Researcher: The target is a ChrR-like cupin domain-containing protein from Alphaproteobacteria, and the binder is an 81-residue minibinder.

Target sequence: MTETYRFDDRTIAWKPFAGFEGLYYHLLSVDHDAQVVDMLMKFDPHAECVPHRHVGPTKTLVLQGEHSLYDPVPDHGPANTTRRASGFGANRGDETHIEGGGADGAIILLMMTARDGVVYEILGADGGVERRITLDDFQRGLEKQQRDGRTRQRVQQ

Starting binder, the first reference: GDEDEDFEDEAEEIAEFFMDIMERNPDLAMKIMLDLLQNAGLGREYKEAFLRVLEEYLKRGKADNSEDIREVIEALREALR

Computed backbone of the complex, before any changes:
């Protein structure tokens, strides 16, 4: 009786992460007062993000598959941490890593706390900050996601 | 005393996380908890955390499906015996 846990994502309108092959997201909420973003992420099998730094406290719950954290370098070694469905992790912020999905991919729920409006930073090859992603960026993404949902419904004849 | 402090700390962190999500997206929090309870083979600390979250959610009086939630609470209590 070893049935793999599967989170039912059939009602989630996944959007691809620009610049990240095999990564998808669905925004849930952006709270400017609490400085928190809630979202779902989906990793195709073996997909990885680029190196990035979470600015504030971040909590992760694995809903499906296997989610791994790696050193933030291009030819990283084995995972520092791997979590399967029901796996929960938290960090206090200022956490730099690469995230990836396992052989069956991953779906995770993220709660990310911003600091002064900045949620995370994308790092370049030299480890310097190339781009800051803010609460305002997430708010615009949420509004676009909502517009795209309405447009899809209208095109349905 | 306490024989397993890691066990109690993890349950409190998980409960705090789900209470936070419950405030912002209660339907999603409920879906995730129920799916995990049915499908993930959860340990005792997760079941205790989810029991606390569900009891608090009922206490707040916002649940449309309170009878279904009570059935899950009873199942959790039985599983924790």
């Amino acid at each position: 009786m070893t049935e793999t846990y599967r989170f039912d994502d059939r009602t989630i309108a996944w959007k691809p992460f620009a610049g990240f092959e095999g990564l998808y997201y669905h925004l849930l909420s952006v709270d400017h007062d609490a400085q928190v973003v809630d979202m779902l992420m989906k990793f195709d099998p073996h997909a990885e993000c680029v190196p990035h730094r979470h600015v504030g406290p971040t909590k992760t719950l694995v809903l499906q598959g296997e989610h791994s954290l790696y050193d933030p370098v291009p030819d990283h070694g084995p995972a520092n941490t791997t979590r399967r469905a029901s796996g929960f992790g938290a960090n206090r912020g200022d956490e730099t890593h690469i995230e990836g999905g396992g052989a069956d991919g991953a779906i995770i729920l993220l709660m990310m706390t911003a600091r002064d409006g900045v949620v995370y930073e994308i790092l370049g090859a030299d480890g310097g900050v190339e781009r800051r992603i803010t609460l305002d960026d997430f708010q615009r993404g949420l509004e676009k996601q909502q517009r795209d949902g309405r447009t899809r419904q209208r095109v349905q004849q | 005393g306490d024989e397993d402090e890691d066990f109690e700390d993890e349950a409190e962190e998980i409960a705090e996380f789900f209470m936070d999500i419950m405030e912002r997206n209660p339907d999603l929090a409920m879906k995730i908890m129920l799916d995990l309870l049915q499908n993930a083979g959860l340990g005792r600390e997760y079941k205790e955390a989810f029991l606390r979250v569900l009891e608090e959610y009922l206490k707040r009086g916002k649940a449309d499906n309170s009878e279904d939630i009570r059935e899950v609470i009873e199942a959790l209590r039985e599983a924790l015996r």

Nothing here has been measured in a binding experiment: the structures and the effects on binding alike come from a structure prediction model.

Researcher: The first variant carries three edits: glutamate 13 to methionine and glutamate 16 to serine on helix 1, and isoleucine 32 to lysine on helix 2. Does this combination raise predicted binding?

Modeller: It doesn't; predicted binding falls a long way, and the reference stays as it is. In the reference, binder Glu13 lies against the target's Phe88, Glu16 only grazes its Lys59, and Ile32 sits on its Leu63. The model can't place the variant reliably, so its new contacts can't be read. A charged lysine in place of a greasy side chain near Leu63 is a plausible cause, but the three edits aren't separated.

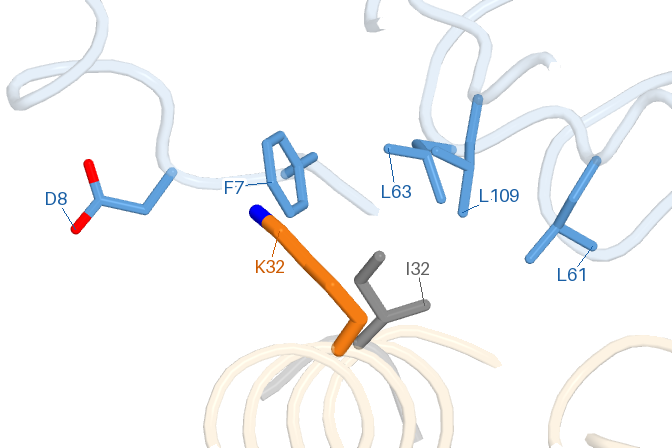
Isoleucine 32 to lysine, with the variant laid onto the earlier design's pose, near target Phe7, Asp8, Leu61, Leu63 and Leu109; the old side chain is gray, the new one orange and the target's residues blue. Here and below, any dashes link polar atoms that lie close in one sampled model; the text goes by what most predictions agree on, which may be fewer bonds.

Researcher: Next is a single edit at the start of helix 2, leucine 28 to glutamate. Does the variant still hold onto the target as well as before?

Modeller: Yes, and even better, by prediction, so Glu28 is carried into the reference. Binder Leu28 packs against the target's own Leu28, and the glutamate keeps that contact. The other changes are further off: binder Glu10 now hydrogen-bonds to the backbone of target Phe88, Ile14 reaches Leu61 and Phe18 reaches Leu109, while Lys31 leaves Phe7 and Leu36 leaves Ser86. The contact at position 28 itself doesn't explain the gain.

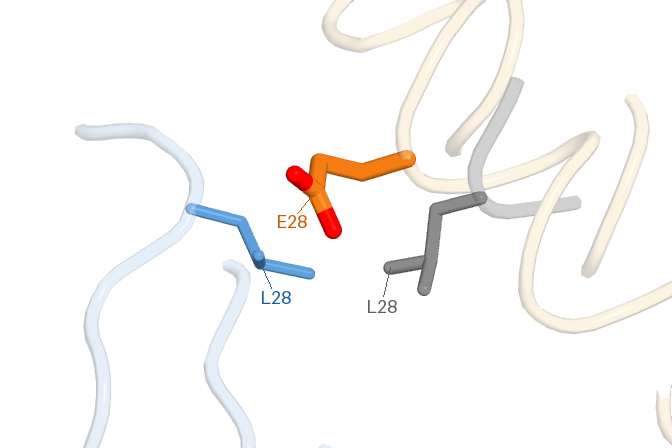
Leucine 28 to glutamate on the binder, beside target Leu28.

Researcher: Now three edits together: glutamate 10 to aspartate and glutamate 13 to tyrosine on helix 1, with isoleucine 32 to threonine on helix 2. Is predicted binding to the target worse or better?

Modeller: Worse, so none of the three is kept. Binder Glu10 had packed on target Phe88 and hydrogen-bonded to its backbone; Asp10 has no steady contact, probably because its side chain is shorter. Tyr13 still packs on Phe88, as Glu13 did. Thr32 keeps Phe7 and Leu63 but loses Leu109. Binder Tyr46 gains a hydrogen bond to the backbone of Ser86, which doesn't rescue the variant. How much each edit costs is unknown.

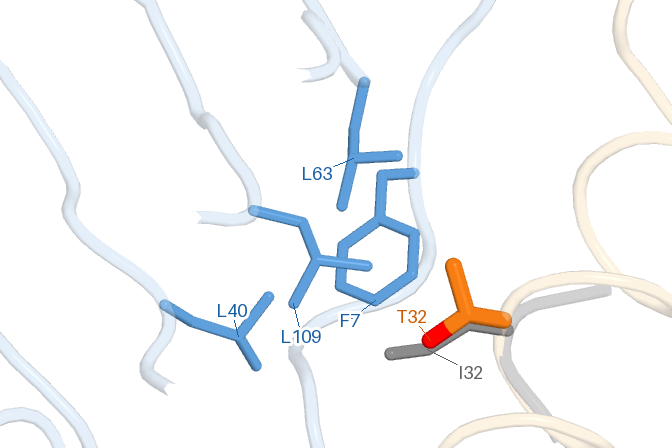
Isoleucine 32 to threonine on the binder, near target Phe7, Leu40, Leu63 and Leu109.

Researcher: What about aspartate 35 to glutamate, alone, on helix 2? Does it weaken the predicted interaction between the binder and the target?

Modeller: No, the predicted interaction is essentially unaffected, and the reference keeps Asp35. That aspartate hydrogen-bonds to target Tyr5 and to the backbone of Asp8, and packs on Phe7. Glu35 keeps the bond to Asp8's backbone and the packing on Phe7, while its own backbone now bonds to Tyr5. Either acid also sits near the like charge of Asp8. Since the two share the same charge and differ little in size, a level result is unsurprising.

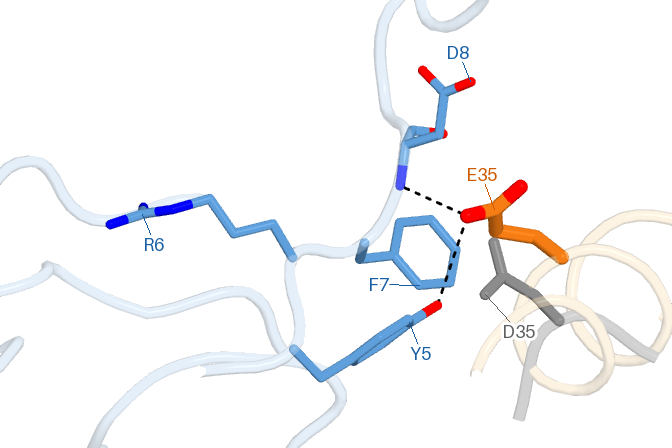
Aspartate 35 to glutamate on the binder, near target Tyr5, Arg6, Phe7 and Asp8.

Researcher: The next variant combines glutamate 10 to arginine and phenylalanine 17 to tyrosine on helix 1 with glutamate 28 to glutamine on helix 2. How does it alter the way the binder recognises the target?

Modeller: Predicted recognition worsens greatly, and the reference is unchanged. Arg10 keeps both of Glu10's contacts with Phe88, and Gln28 still packs on target Leu28. Phe17 had rested on target Lys59, Leu61, Phe88, Leu109 and Met111; Tyr17 loses Leu61 but gains hydrogen bonds to the backbones of Leu109 and Met111. Elsewhere, binder Ile14 drops Leu61 and Asp20 loses its salt bridge with Lys59. These contacts don't account for so large a fall, nor show which edit drives it.

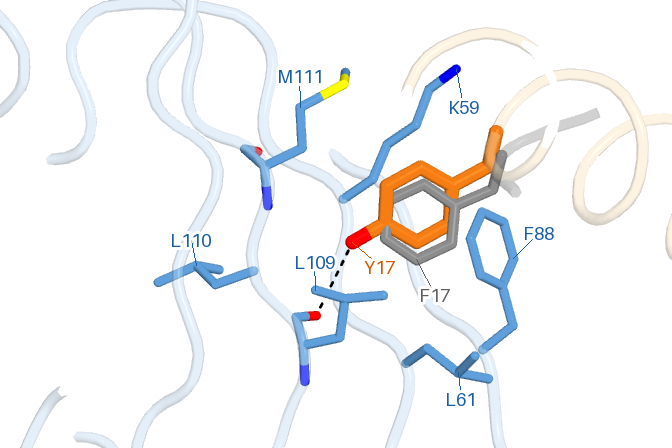
Phenylalanine 17 to tyrosine on the binder, near target Lys59, Leu61, Phe88, Leu109, Leu110 and Met111.

Researcher: Phenylalanine 17 to tyrosine returns in other company: asparagine 25 to leucine, in the loop after helix 1, and alanine 40 to methionine, in the loop after helix 2. Does this variant raise predicted binding?

Modeller: It doesn't; it lowers it, and all three edits are dropped. Tyr17 again loses target Leu61, this time with no new hydrogen bond. Leu25 packs on target Leu28, Ser29 and Asp38, but gives up Asn25's hydrogen bond to Ser29. Met40 keeps Ala40's contact with Tyr5 and adds Ala85 and Ser86. Meanwhile binder Phe18 loses Leu109, Glu28 loses Leu28 and Ile32 loses Leu63. The larger side chains touch more locally, yet the prediction is poorer overall, and no single edit can be blamed.

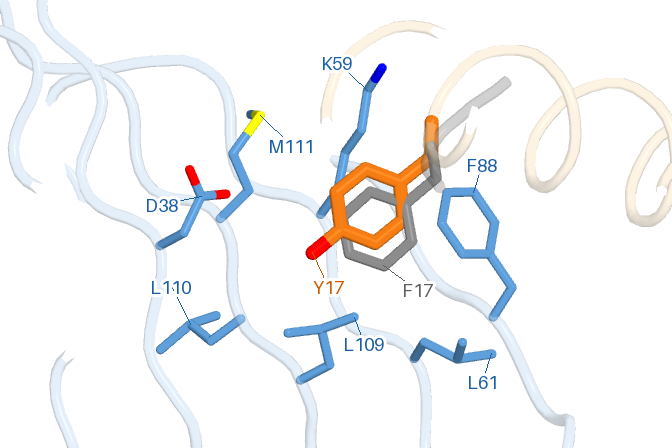
Phenylalanine 17 to tyrosine on the binder, near target Asp38, Lys59, Leu61, Phe88, Leu109, Leu110 and Met111.

Researcher: Tyrosine at 17 appears once more, now with phenylalanine 18 to methionine beside it on helix 1 and leucine 42 to valine in the loop before helix 3. Does this variant still hold onto the target as well as before?

Modeller: No, it is predicted to hold on less well, so the reference stands. Here Tyr17 keeps every contact of Phe17 and adds a hydrogen bond to the backbone of Leu109. Phe18 had packed on target Leu61 and Leu109, whereas Met18 just brushes Leu61; losing that aromatic surface may be part of the cost. Position 42 is marginal either way, near Ser86. Binder Arg24 also stops packing on Asp31 and Val36, while Lys31 and Tyr46 gain hydrogen bonds to the backbones of Asp8 and Ser86.

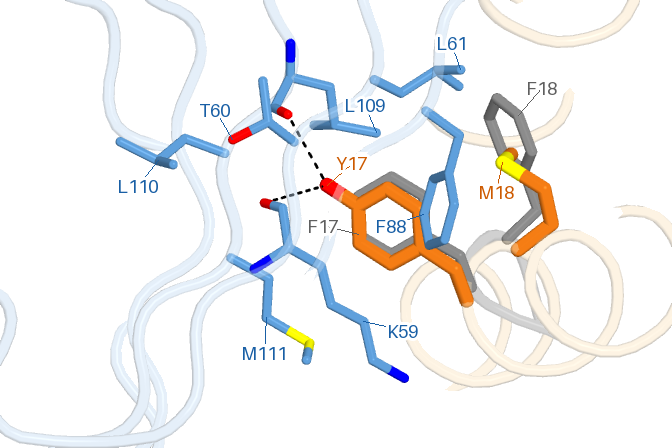
Phenylalanine 17 to tyrosine and phenylalanine 18 to methionine on the binder, near target Lys59, Thr60, Leu61, Phe88, Leu109, Leu110 and Met111.

Researcher: Arginine 24 to asparagine, at the end of helix 1, comes by itself. Is predicted binding worse or better with it?

Modeller: Worse, and Arg24 stays. The arginine forms a salt bridge with target Asp38 and packs on Asp31 and Val36. Asn24 touches only Ser29, and the whole pose shifts: Glu10 loses its bond to Phe88's backbone, Asp20 loses its salt bridge with Lys59 and ends up near the like charge of Asp38. The likely reason is that asparagine is shorter and has no positive charge to offer this acidic patch.

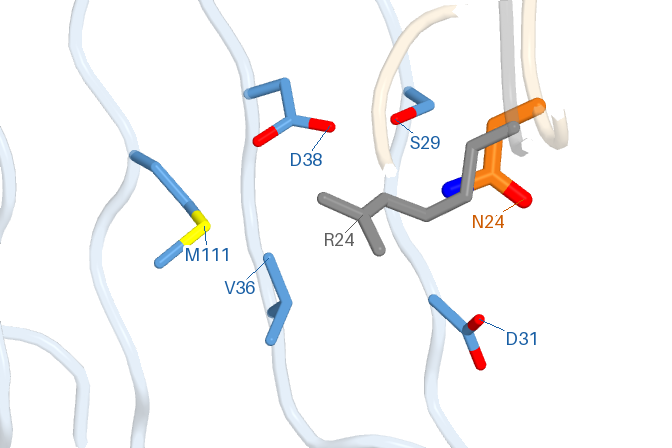
Arginine 24 to asparagine on the binder, near target Ser29, Asp31, Val36, Asp38 and Met111.

Researcher: Another single edit on helix 1 is aspartate 20 to glutamate. Does it weaken the predicted interaction between the binder and the target?

Modeller: No, the interaction is predicted to tighten, and Glu20 joins the reference. Asp20 makes a salt bridge with target Lys59. Glu20 keeps it and also packs on Met111, which fits a longer side chain carrying the same charge.

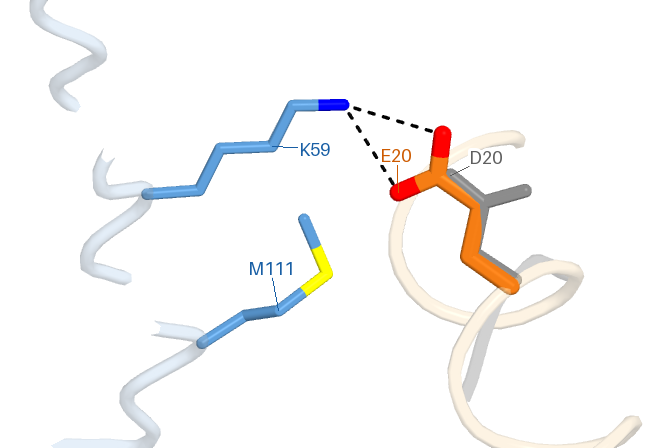
Aspartate 20 to glutamate on the binder, near target Lys59 and Met111.

Researcher: Alanine 49 to glycine lies on helix 3. How does it alter the way the binder recognises the target?

Modeller: Predicted recognition is unchanged, and the reference keeps Ala49. Neither residue has a steady contact with the target, so there is little at the interface for the edit to disturb.

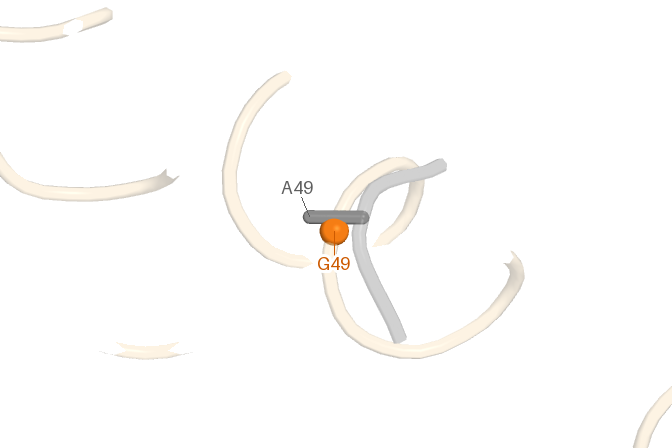
Alanine 49 to glycine on the binder, with no target residue close enough to be drawn.

Researcher: Three edits come next: isoleucine 21 to aspartate and arginine 24 to tyrosine on helix 1, and glutamate 28 to methionine on helix 2. Do they raise predicted binding?

Modeller: They don't; they lower it severely, and none is kept. Ile21 had packed on target Asp38 and Leu109, but Asp21 scarcely meets target Leu28. Tyr24 touches Ser29 and loses Arg24's salt bridge with Asp38. Met28 packs on target Ile12 and Leu28 but loses Glu28's hydrogen bond to His26. The pose shifts, and binder Phe17 comes away from Lys59, Leu61 and Phe88. Removing a positive charge and adding a negative one near target acids probably hurts, though the edits aren't isolated.

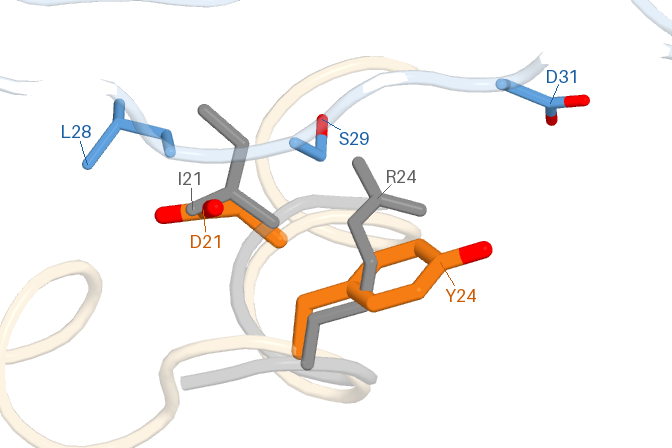
Isoleucine 21 to aspartate and arginine 24 to tyrosine on the binder, with the old binder laid onto the new pose, near target Leu28, Ser29 and Asp31.

Researcher: Isoleucine 14 to valine trims one greasy side chain on helix 1. Does the variant still hold onto the target as well as before?

Modeller: Yes, just as well, by prediction, so the reference keeps Ile14. Both residues pack on target Leu61 and Phe88. Valine is slightly smaller but equally nonpolar, which seems to be enough here.

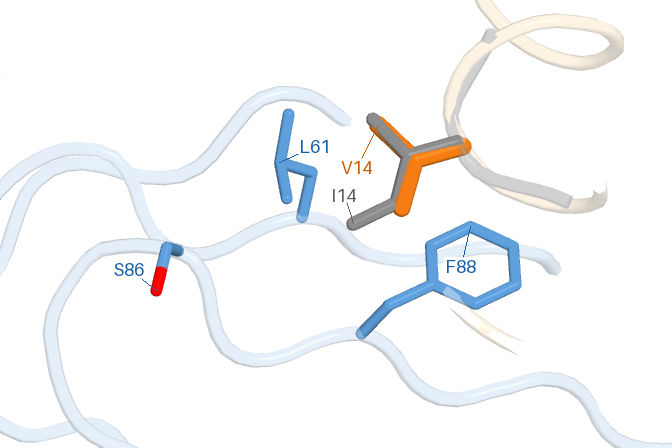
Isoleucine 14 to valine on the binder, near target Leu61, Ser86 and Phe88.

Researcher: Now isoleucine 21 to valine on helix 1, leucine 36 to phenylalanine on helix 2 and glutamate 67 to aspartate on helix 4, all together. Is predicted binding worse or better?

Modeller: Better, and all three edits enter the reference. Val21 keeps target Asp38 but gives up Leu109. Leu36 had packed on Tyr5 and Leu63; Phe36 packs on Tyr5, Leu61 and Ser86, and its backbone hydrogen-bonds to Tyr5. Position 67 has no steady target contact before or after. Ile32 also gains target Leu28, while Asp35 stops packing on Tyr5. The broader aromatic surface at 36 is a reasonable explanation, but the variant doesn't isolate it.

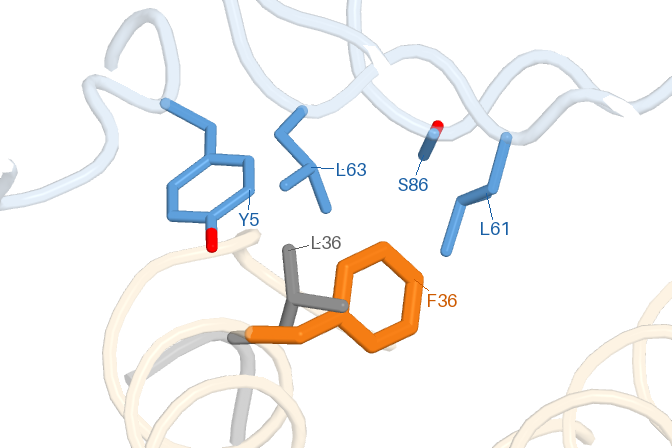
Leucine 36 to phenylalanine on the binder, near target Tyr5, Leu61, Leu63 and Ser86.

Researcher: The next set is aspartate 35 to asparagine on helix 2, alanine 40 to methionine in the following loop, and serine 66 to aspartate on helix 4. Does it weaken the predicted interaction?

Modeller: Yes, it is predicted to weaken it, and the reference is kept. Asn35 still hydrogen-bonds to the backbone of target Asp8 and packs on Phe7, but loses Asp35's bond to Tyr5. Met40 swaps Ala40's contact with Tyr5 for one with Ala85. Phe36 loses its backbone bond to Tyr5 too, though it gains Leu63. Position 66 has no steady contact either way. Three contacts with Tyr5 go at once, which may explain the drop without singling out an edit.

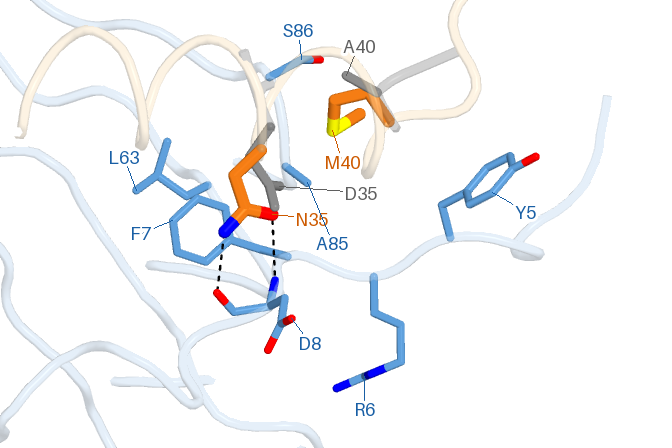
Aspartate 35 to asparagine and alanine 40 to methionine on the binder, near target Tyr5, Arg6, Phe7, Asp8, Leu63, Ala85 and Ser86.

Researcher: Phenylalanine 7 to alanine is in the binder's leading loop, not to be confused with the target's Phe7. How does it alter recognition of the target?

Modeller: Predicted recognition is unchanged, and the reference keeps its Phe7. Neither side chain has a steady contact with the target, so even this large cut in size removes nothing from the interface.

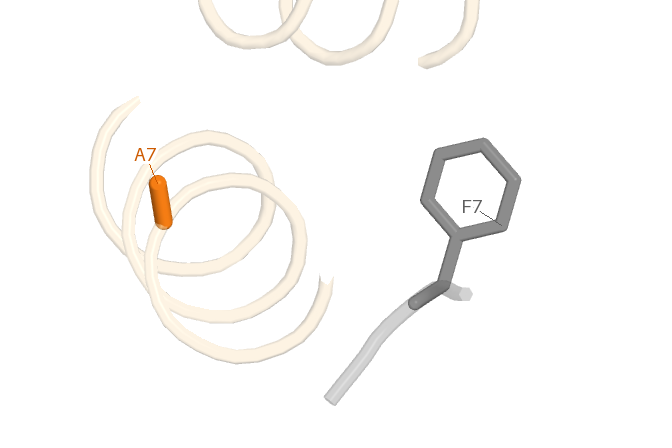
Phenylalanine 7 to alanine on the binder, with the old binder laid onto the new pose and no target residue close enough to be drawn.

Researcher: Isoleucine 14 to valine can be asked again, now that the reference has Val21, Phe36 and Asp67. Does it raise predicted binding in this setting?

Modeller: It doesn't; predicted binding is flat, and Ile14 remains. Val14 again packs on target Leu61 and Phe88. Phe36 loses its backbone hydrogen bond to Tyr5, with no visible effect on the overall prediction.

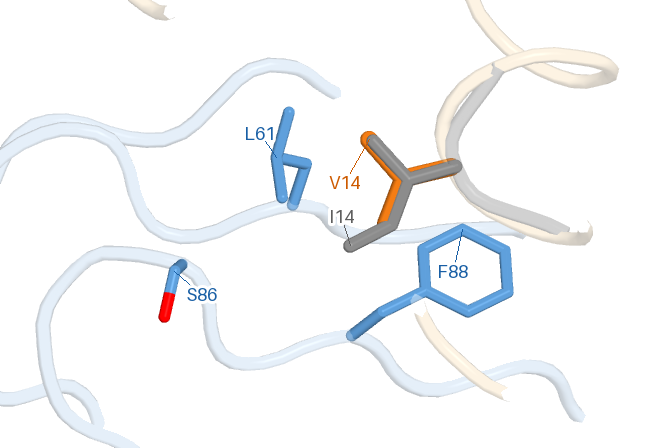
Isoleucine 14 to valine on the binder, in the later reference, near target Leu61, Ser86 and Phe88.

Researcher: Which design stands as the best, and how does it differ from the start?

Modeller: It is the current reference, with five edits: aspartate 20 to glutamate, isoleucine 21 to valine, leucine 28 to glutamate, leucine 36 to phenylalanine and glutamate 67 to aspartate. It is predicted to bind far better than the starting design, with a confidently modelled interface.

Final binder: GDEDEDFEDEAEEIAEFFMEVMERNPDEAMKIMLDFLQNAGLGREYKEAFLRVLEEYLKRGKADNSDDIREVIEALREALR

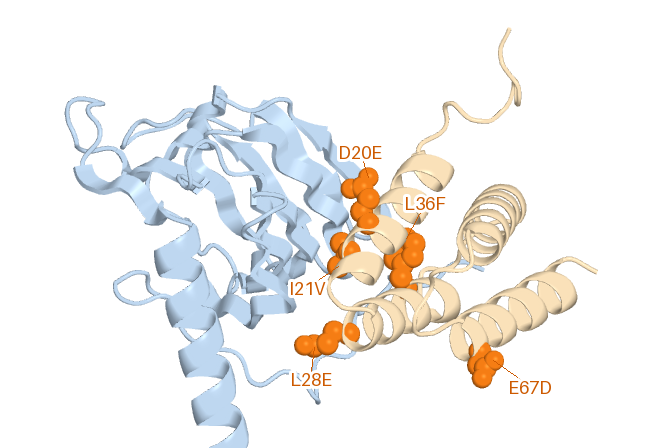
The whole final complex, with the target in pale blue, the binder in pale orange and the side chains that differ from the start shown as orange spheres.

Researcher: What, then, does this target want from a binder?

Modeller: The predictions favor a greasy centre ringed by well-placed charges. On helix 1, Phe17 and Phe18 cover target Leu61 and Leu109, with Phe17 also on Lys59, Phe88 and Met111. Tyrosine at 17 and methionine at 18 appear only in weaker variants, always with other edits, so the case for phenylalanine is suggestive. Position 14 needs a modest nonpolar side chain, and isoleucine or valine serves equally.

The charges have clearer support. Arg24 should stay, to pair with target Asp38: asparagine alone is worse, and tyrosine fails in company. Position 20 wants an acid for Lys59, with glutamate favored over aspartate. Glutamate at 28 beats leucine on its own; glutamine and methionine there occur only in poor combinations. Glu10 suits the edge by Phe88, although its replacements were never tested alone.

On helix 2, Ile32 fills a nonpolar site, and the variants with lysine or threonine there do worse, again alongside other edits. Phe36 looks favorable beside Tyr5, Leu61 and Ser86. Position 35 accepts either acid, while asparagine is doubtful. Methionine at 40 is best avoided for now, having appeared in two weaker combinations. Positions 7 and 49, away from the target, tolerate the changes tried and offer little to gain.